The starting design is a 124-residue nanobody, modelled with all three CDR loops touching a largely helical patch on its target, a YdhG-like domain-containing protein from the Terrabacteria group.

Target: MSEILKPYQTVDEYMQQLPEDTLVFMLTVRETLQKTLPQAKEKISWSMPTFWDKKNIIHFAAHKNHMGLYPGVDAIIHFAYRLKGYKTSKGAIQFKYNEKIPLDLIADIAKWCYETGNHP

Starting nanobody: QVQLVESGGGLVQAGDSLTLSCAASGRTLILAALGWFRQHPGKEREFVASIARFLGTTYYADSVKGRFTISRDDVKNMVYLQMNSLKPEDTAVYYCAASTSFRNGGLEEKYAYWGQGTQVTVSS

The predicted pose of the binder on its target:
């Protein structure tokens, strides 16, 4: 946690505080998730942008040098082969801002979380 | 701190084509969607078309599908509405609108920024 953000209650408020380079990355991912999960609502949960339908589906958040995607442990196990080359930890995947955004992979993970009920 | 200015409206005949343009200026980096609404005389504004900023996903009202095409030029901060096969029913004031949040369905309340409108009149 490298910076103190102003209080935010909505995903829009969160995004508007981000630096320009980070913002473009985060908004591209947000738009991808909006398209993938048309039934889901957006909210702030665990201080992060979150897609939600009756329960949390997936979170994503900006860090200094990467976006964190938080689909939960089961999703990381399920997608392990496709996640070769990405840094992962318990329930989290890192996507560096200076690399190509794997939008199809992110969409597939989110869709899997939603359809199977496996989530963070 | 976003300004939207429409142009390209006018009087045309049924069956003609017309292209509307919208120039965005100011703090445009925060915009996630741009779109067109129209207002028929005495009616509430209705959605026409929208385009998502980053993926370019487009949405259209059923009444204009197949006839209208929305596009954008990110370098020029422009959005366009190509209107083909115009009908007298397309007569309206057309508004460019922009939102900081991408939403399906073209909900008017999700658009925070609006142009002043440009008149399109389609005679029989």
């Amino acid at each position: 946690m490298s910076e103190i953000l102003k209080p935010y209650q909505t995903v829009d408020e969160y995004m508007q505080q981000l630096p320009e380079d980070t913002l473009v990355f985060m908004l591209t991912v947000r738009e991808t998730l909006q398209k993938t999960l048309p039934q889901a609502k957006e909210k702030i949960s665990w201080s992060m942008p979150t897609f939600w339908d009756k329960k949390n589906i997936i979170h994503f958040a900006a860090h200094k040098n990467h976006m964190g995607l938080y689909p939960g442990v089961d999703a990381i196990i399920h997608f392990a082969y496709r996640l070769k080359g990405y840094k992962t930890s318990k329930g989290a995947i890192q996507f560096k801002y200076n690399e190509k955004i794997p939008l199809d992979l992110i969409a597939d993970i989110a869709k899997w979380c939603y359809e199977t009920g496996n989530h963070p | 701190q976003v300004q939207l200015v429409e142009s390209g409206g006018g009087l045309v005949q049924a069956g003609d084509s017309l292209t509307l343009s919208c120039a965005a200026s100011g703090r445009t980096l925060i915009l996630a969607a741009l779109g067109w609404f129209r207002q028929h005389p005495g009616k509430e504004r209705e959605f026409v078309a929208s385009i998502a900023r980053f993926l370019g996903t487009t949405y259209y009202a059923d009444s204009v599908k197949g006839r209208f095409t929305i596009s954008r030029d990110d370098v020029k901060n422009m959005v366009y509405l190509q209107m083909n096969s115009l009908k007298p029913e397309d007569t309206a004031v057309y508004y460019c609108a922009a939102s900081t949040s991408f939403r399906n369905g073209g909900l008017e309340e999700k658009y925070a920024y609006w142009g002043q409108g440009t008149q399109v009149t389609v005679s029989s």

Residues are numbered sequentially along each chain, with no antibody numbering scheme. CDR2 makes most of the contact: Phe54 lies across the target's Val24, Leu27, Thr28 and Glu31, Leu55 meets target Glu31 and Thr32, and both hydrogen-bond through their backbones to Glu31, which the binder's Ala52 also touches. Leu29 in CDR1 rests against target Glu20, and Phe102 in CDR3 against target Gln34.

Every structure here is computed, and the effect of each replacement is inferred from a prediction, with nothing measured. Each mutant is made from the baseline, the best design so far, and compared with it.

## An aromatic ring at 29

Does the Leu29Phe mutant bind more tightly than the starting design? No, its predicted binding is weaker. The binder's leucine touches target Glu20, but with phenylalanine the complex cannot be placed reliably. The ring may be too bulky here, though there are no trustworthy contacts to confirm that.

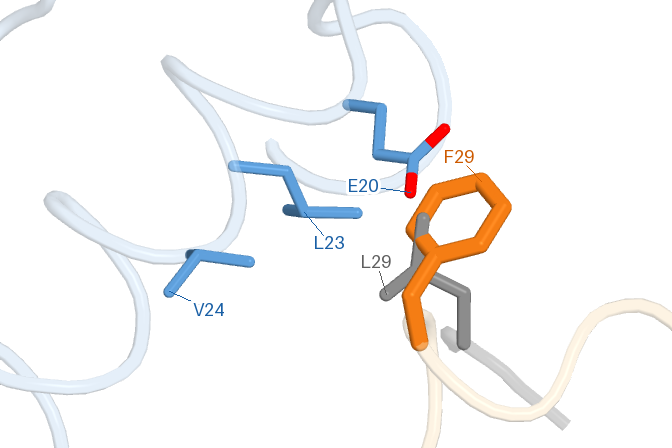
Leu29Phe near target Glu20, Leu23 and Val24, with the old side chain gray, the new one orange and target residues blue. Here and below, any dashes link polar atoms that lie close in one sampled model; some don't hold up in repeat predictions, and the text doesn't count them.

## Leucine at 102

How does Phe102Leu compare with the baseline? It is predicted to bind more weakly. The binder's ring lies against target Gln34, whereas the mutant has no dependable docked arrangement. Losing a broad, flat surface may matter, but that remains a guess, and the starting design stays.

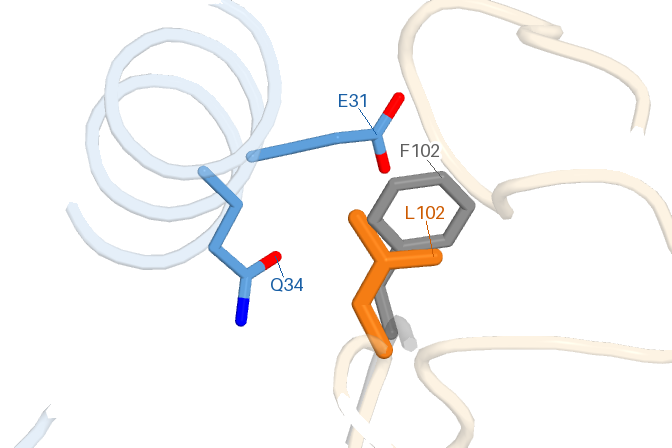
Phe102Leu with target Glu31 and Gln34.

## A branched side chain at 32

Is Ala32Ile an upgrade? Yes, a large one in the prediction. Alanine at this CDR1 position makes no consistent contact, while isoleucine reaches the target's Arg30 and Glu31. Both are charged, but their carbon stems offer surface to a nonpolar neighbour.

Elsewhere, the binder's Ile30 settles against target Met15 and Leu23, and the backbone of its Arg53 bonds to target Glu31. Filling a gap seems to help seat CDR1. This mutant becomes the baseline.

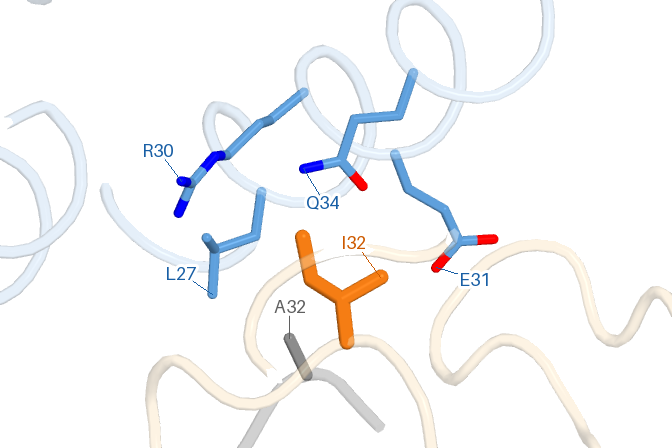
Ala32Ile with target Leu27, Arg30, Glu31 and Gln34.

## A positive charge at 30

Would you call Ile30Arg a favourable change? The prediction is strongly unfavourable. Isoleucine nestles among the target's Asp12, Met15, Gln16 and Leu23. Arginine keeps only Leu23 of these and bonds to the backbone of target Leu18.

The binder's Ile32 also slips from target Arg30 and Glu31 to Leu27, and its Thr100 loses a hydrogen bond to target Asp12. Despite that nearby acid, the site appears to prefer a compact hydrophobic group.

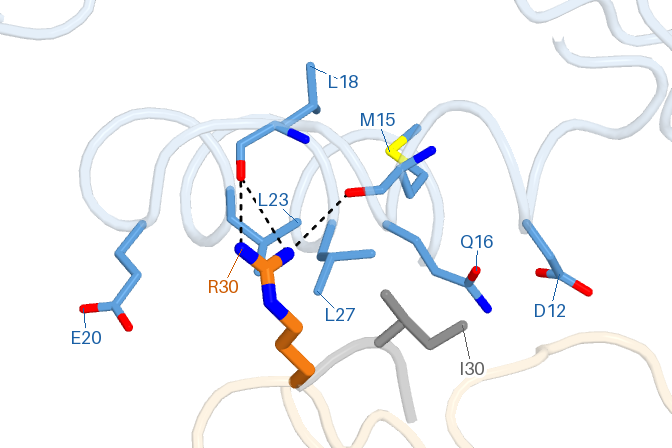
Ile30Arg with target Asp12, Met15, Gln16, Leu18, Glu20, Leu23 and Leu27.

## A hydroxyl at 52

Does Ala52Ser bind more tightly than the baseline? Yes, it is predicted to. Alanine only touches target Glu31; serine keeps that contact and adds a hydrogen bond, for very little extra volume. This plausibly outweighs the loss of the binder's Arg53 backbone bond and Phe54 ring contact with the same glutamate. Ser52 joins Ile32 in the baseline.

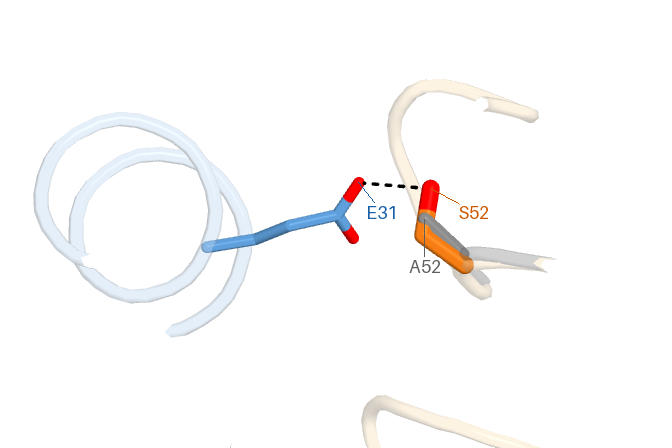
Ala52Ser beside target Glu31.

## Leucine at 102 in a new setting

With Ile32 and Ser52 in place, how does Phe102Leu fare? Its modelled binding is weaker than the baseline's. Phenylalanine now holds target Gln34 through a backbone hydrogen bond. Leucine retains this and adds contact with target Gln34 and Lys35, while the binder's Phe54 regains target Glu31 and its Ile30 loses target Asp12. These contacts do not readily explain the decline, but leucine has now lost to phenylalanine in two backgrounds.

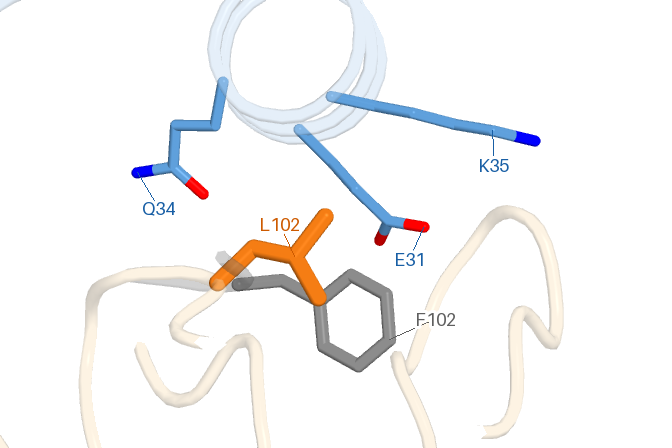
Phe102Leu with target Glu31, Gln34 and Lys35.

## Arginine at 106

Is Gly106Arg an upgrade? No, the prediction makes it a sideways move. Neither residue at this CDR3 position keeps any contact with the target, so the added charge presumably has no partner. The baseline keeps glycine.

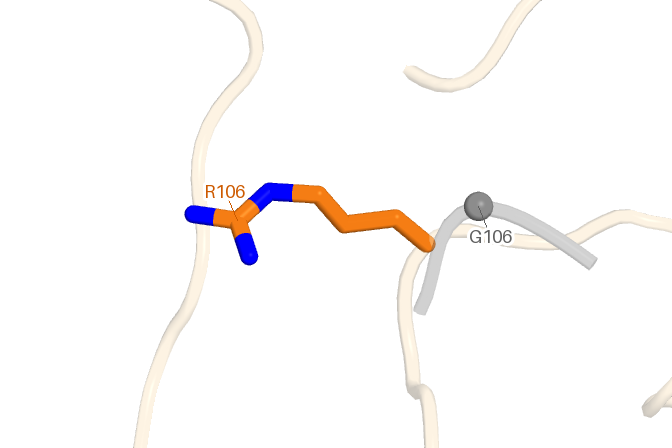
Gly106Arg, with no target residue close enough to be drawn.

## Polar residues at 29 and 110

Is Leu29Asn/Lys110Ser favourable for binding? Yes, the pair is predicted to help. The binder's Leu29 by now only grazes target Leu23 and Leu27. Asparagine sits against Leu23 and hydrogen-bonds to target Gln16, one amide pairing with another.

Position 110 in CDR3 has no consistent target contact as either lysine or serine. The new bond is the visible explanation, but the replacements are not tested apart, so neither can claim the gain. Both are carried forward.

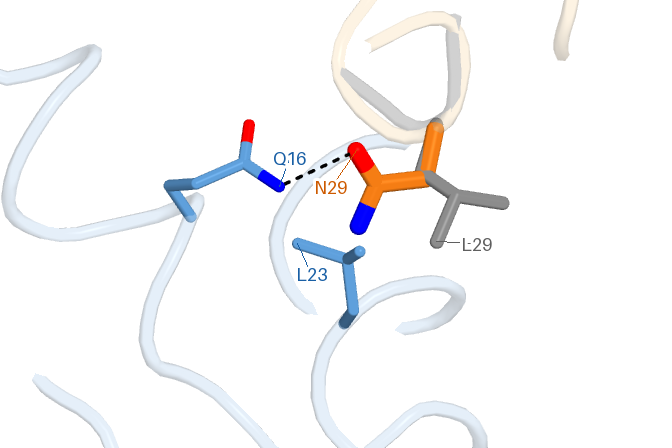
Leu29Asn with target Gln16 and Leu23.

## One carbon less at 32

Does Ile32Val bind more tightly than this new baseline? No, predicted binding is much weaker. Valine touches target Leu27 in place of Arg30 and Glu31, and the rest of CDR1 shifts. The binder's Ile30 loses target Asp12 and Met15, its Asn29 swaps target Gln16 for Glu20, and its Arg27 bonds to the Gln16 backbone. Isoleucine's extra reach seems to hold the loop in register, and the new hydrogen bonds do not make up for it.

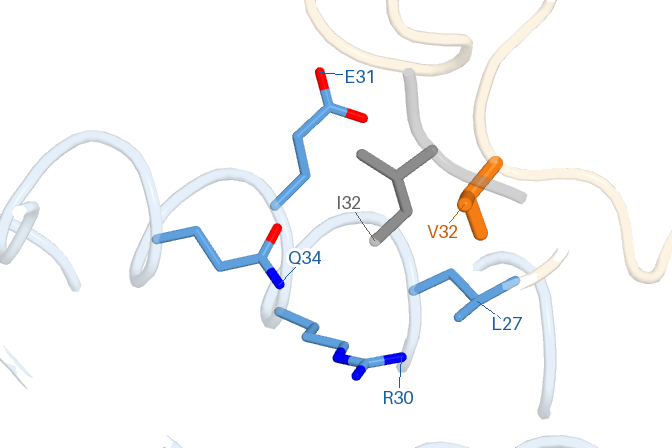
Ile32Val with target Leu27, Arg30, Glu31 and Gln34.

## An amide at 55

How does Leu55Gln compare with the baseline? It is expected to bind about equally well. Glutamine preserves the backbone bond and contact with target Glu31, turns leucine's contact with target Thr32 into a hydrogen bond, and reaches target Leu103. The binder's Arg53 and Phe54 gain contact with target Glu31, but Phe54 leaves target Val24. Gains and losses may simply cancel, and leucine stays.

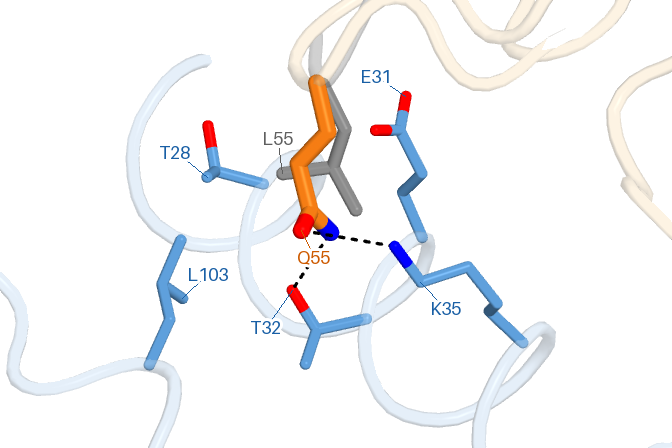
Leu55Gln with target Thr28, Glu31, Thr32, Lys35 and Leu103.

## Alanines at 32 and 52

Is Ile32Ala/Ser52Ala an upgrade? No, it is a steep predicted downgrade. The binder's Ala32 loses target Arg30 and only brushes Glu31, while Ala52 touches that glutamate without bonding to it. As with valine at 32, binder Asn29 lets go of target Gln16, and binder Ile30 of target Asp12 and Met15. The double reversal cannot apportion the loss, but it agrees with the earlier gain from each replacement alone.

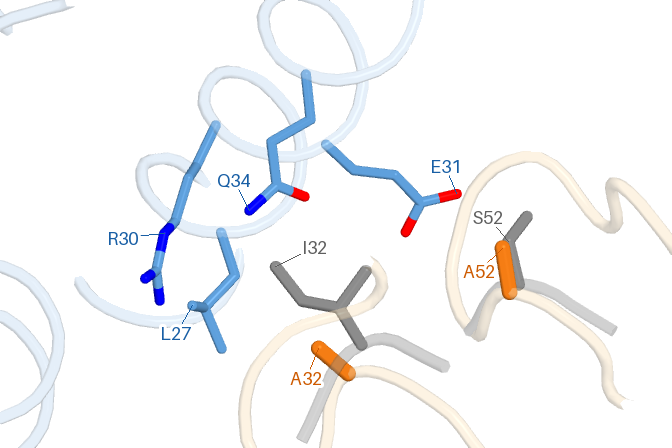
Ile32Ala/Ser52Ala with target Leu27, Arg30, Glu31 and Gln34.

## Asparagine at 52

Is Ser52Asn a favourable change? No, it is computed to be highly unfavourable. Serine both touches and hydrogen-bonds to target Glu31, while the asparagine mutant finds no reliable placement. Asparagine can donate hydrogen bonds too, so size or geometry is the likelier problem, especially as little alanine is accommodated here.

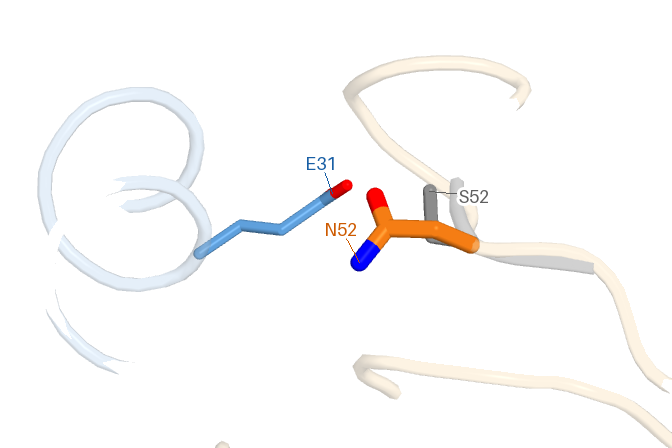
Ser52Asn beside target Glu31, with the mutant laid onto the earlier design's pose.

## A negative charge at 54

Does Phe54Glu bind more tightly than the baseline? No, modelled binding is far weaker. Glutamate keeps the backbone bond to target Glu31 and contact with Leu27 and Thr28, but loses the ring's contact with Val24. The binder's Ser52 also sits less snugly against target Glu31, and its Leu55 leaves target Thr32. A carboxylate is probably a poor cover for this largely nonpolar patch, particularly with another acid close by.

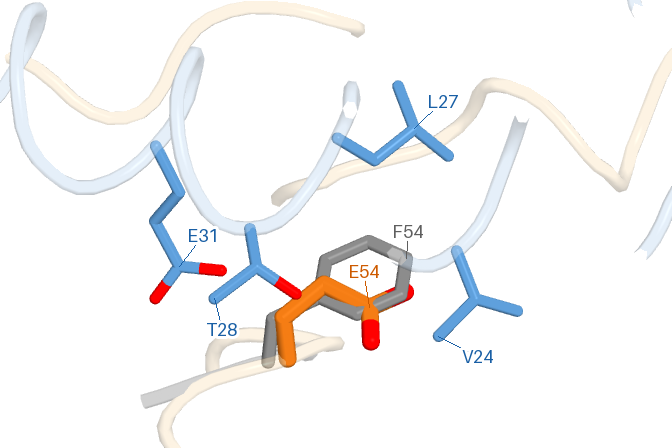
Phe54Glu with target Val24, Leu27, Thr28 and Glu31.

## Positions 100 and 102 together

How does Thr100Arg/Phe102Ser compare with the baseline? It is predicted to bind much more weakly. The binder's Thr100 touches and hydrogen-bonds to target Asp12, and the backbones of Thr100 and Phe102 both bond to target Gln34. All these bonds disappear: arginine merely skims target Asp12, Gln16 and Arg30, and serine scarcely meets Gln34.

In CDR1, Asn29 switches from target Gln16 to Glu20, and Ile30 loses target Asp12 and Met15. The two loops seem to depend on each other, though either replacement could be responsible.

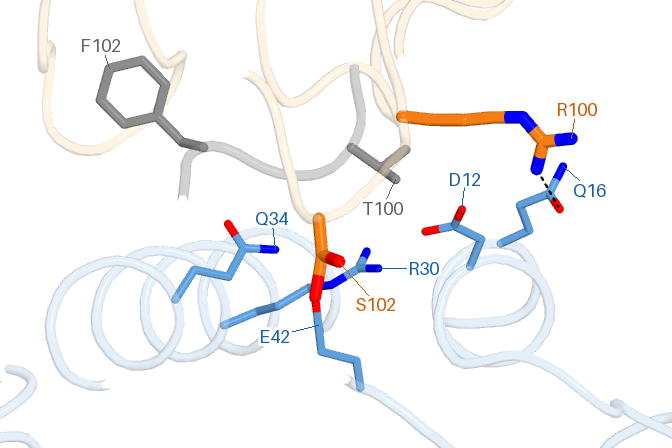
Thr100Arg/Phe102Ser with target Asp12, Gln16, Arg30, Gln34 and Glu42.

## Leucine at 30, tyrosine at 55

Is Ile30Leu/Leu55Tyr an upgrade? No, the prediction marks it as a downgrade. The binder's Leu30 retains target Met15, Gln16 and Leu23 but misses Asp12. Its Tyr55 keeps leucine's contacts, reaches target Lys35 and hydrogen-bonds to target Thr32. Meanwhile binder Asn29 loses its bond to target Gln16, and binder Phe54 trades target Val24 for Glu31. The losses may outweigh the gains, but neither replacement can be blamed alone.

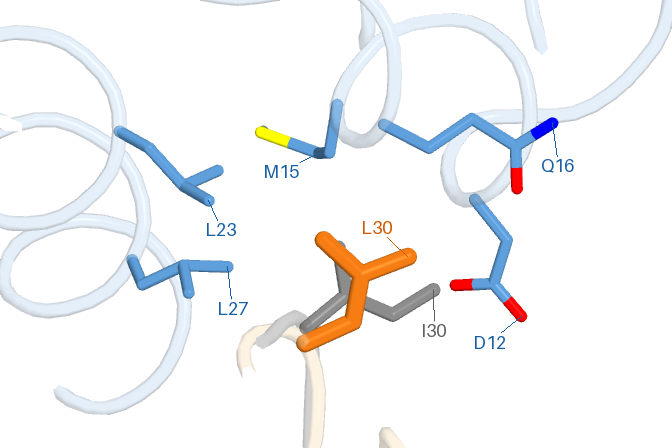
Ile30Leu with target Asp12, Met15, Gln16, Leu23 and Leu27.

## Larger aromatics in CDR2

Is Phe54Tyr/Leu55Trp favourable? No, it is predicted to be very unfavourable. The original pair covers the target helix from Val24 to Thr32 and anchors its backbone to Glu31; the enlarged pair yields no trustworthy complex. Crowding is plausible, but we cannot tell which replacement matters.

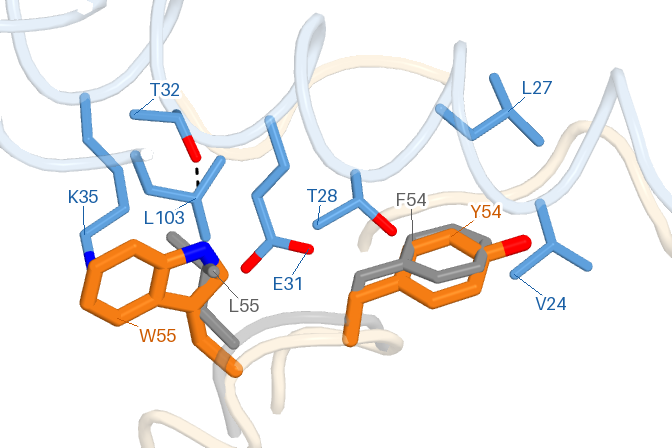
Phe54Tyr/Leu55Trp with target Val24, Leu27, Thr28, Glu31, Thr32, Lys35 and Leu103.

## What this target wants

The best design is Leu29Asn/Ala32Ile/Ala52Ser/Lys110Ser, with a confidently modelled interface and far better predicted binding than the start.

Final nanobody: QVQLVESGGGLVQAGDSLTLSCAASGRTNILIALGWFRQHPGKEREFVASISRFLGTTYYADSVKGRFTISRDDVKNMVYLQMNSLKPEDTAVYYCAASTSFRNGGLEESYAYWGQGTQVTVSS

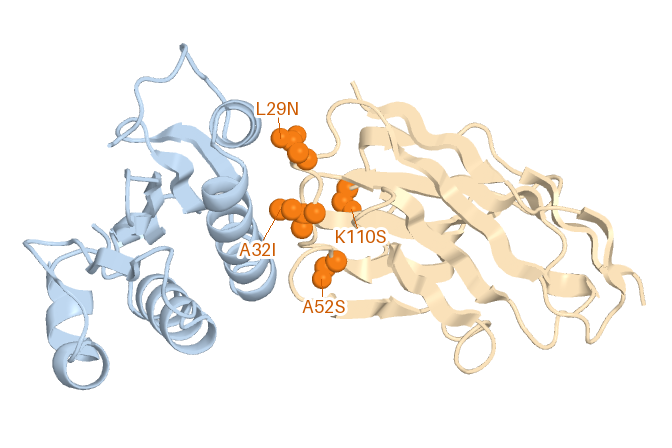
The whole final complex, with the target pale blue, the binder pale orange and side chains that differ from the start as orange spheres.

In CDR1, the predictions favour isoleucine at 32, long enough to reach target Arg30 and Glu31, and isoleucine at 30, against target Met15 and Leu23. Asparagine at 29 supplies a bond to target Gln16, although its benefit is seen only together with Ser110.

In CDR2, they favour a small hydroxyl at 52 and phenylalanine at 54 over target Val24, Leu27 and Thr28. Target Glu31 is the hub, bonded by Ser52 and the backbones of binder residues 54 and 55. Position 55 accepts leucine or glutamine, and the binder's Thr57 adds a bond to target Lys35.

In CDR3, they favour keeping Thr100 and Phe102, which between them hold target Asp12 and Gln34, while the binder's Arg103 bonds to the backbone of target Ala40. Arginine at 106, away from the interface, changes little.

The predictions argue against shortening residue 32, enlarging 52 to asparagine, placing arginine at 30 or glutamate at 54, swapping the ring at 102 for leucine, and enlarging 54 and 55 together. They also suggest caution with phenylalanine at 29. An extra contact is no guarantee of gain, especially when it comes with CDR1 shifting away from the target's Asp12, Met15 and Gln16.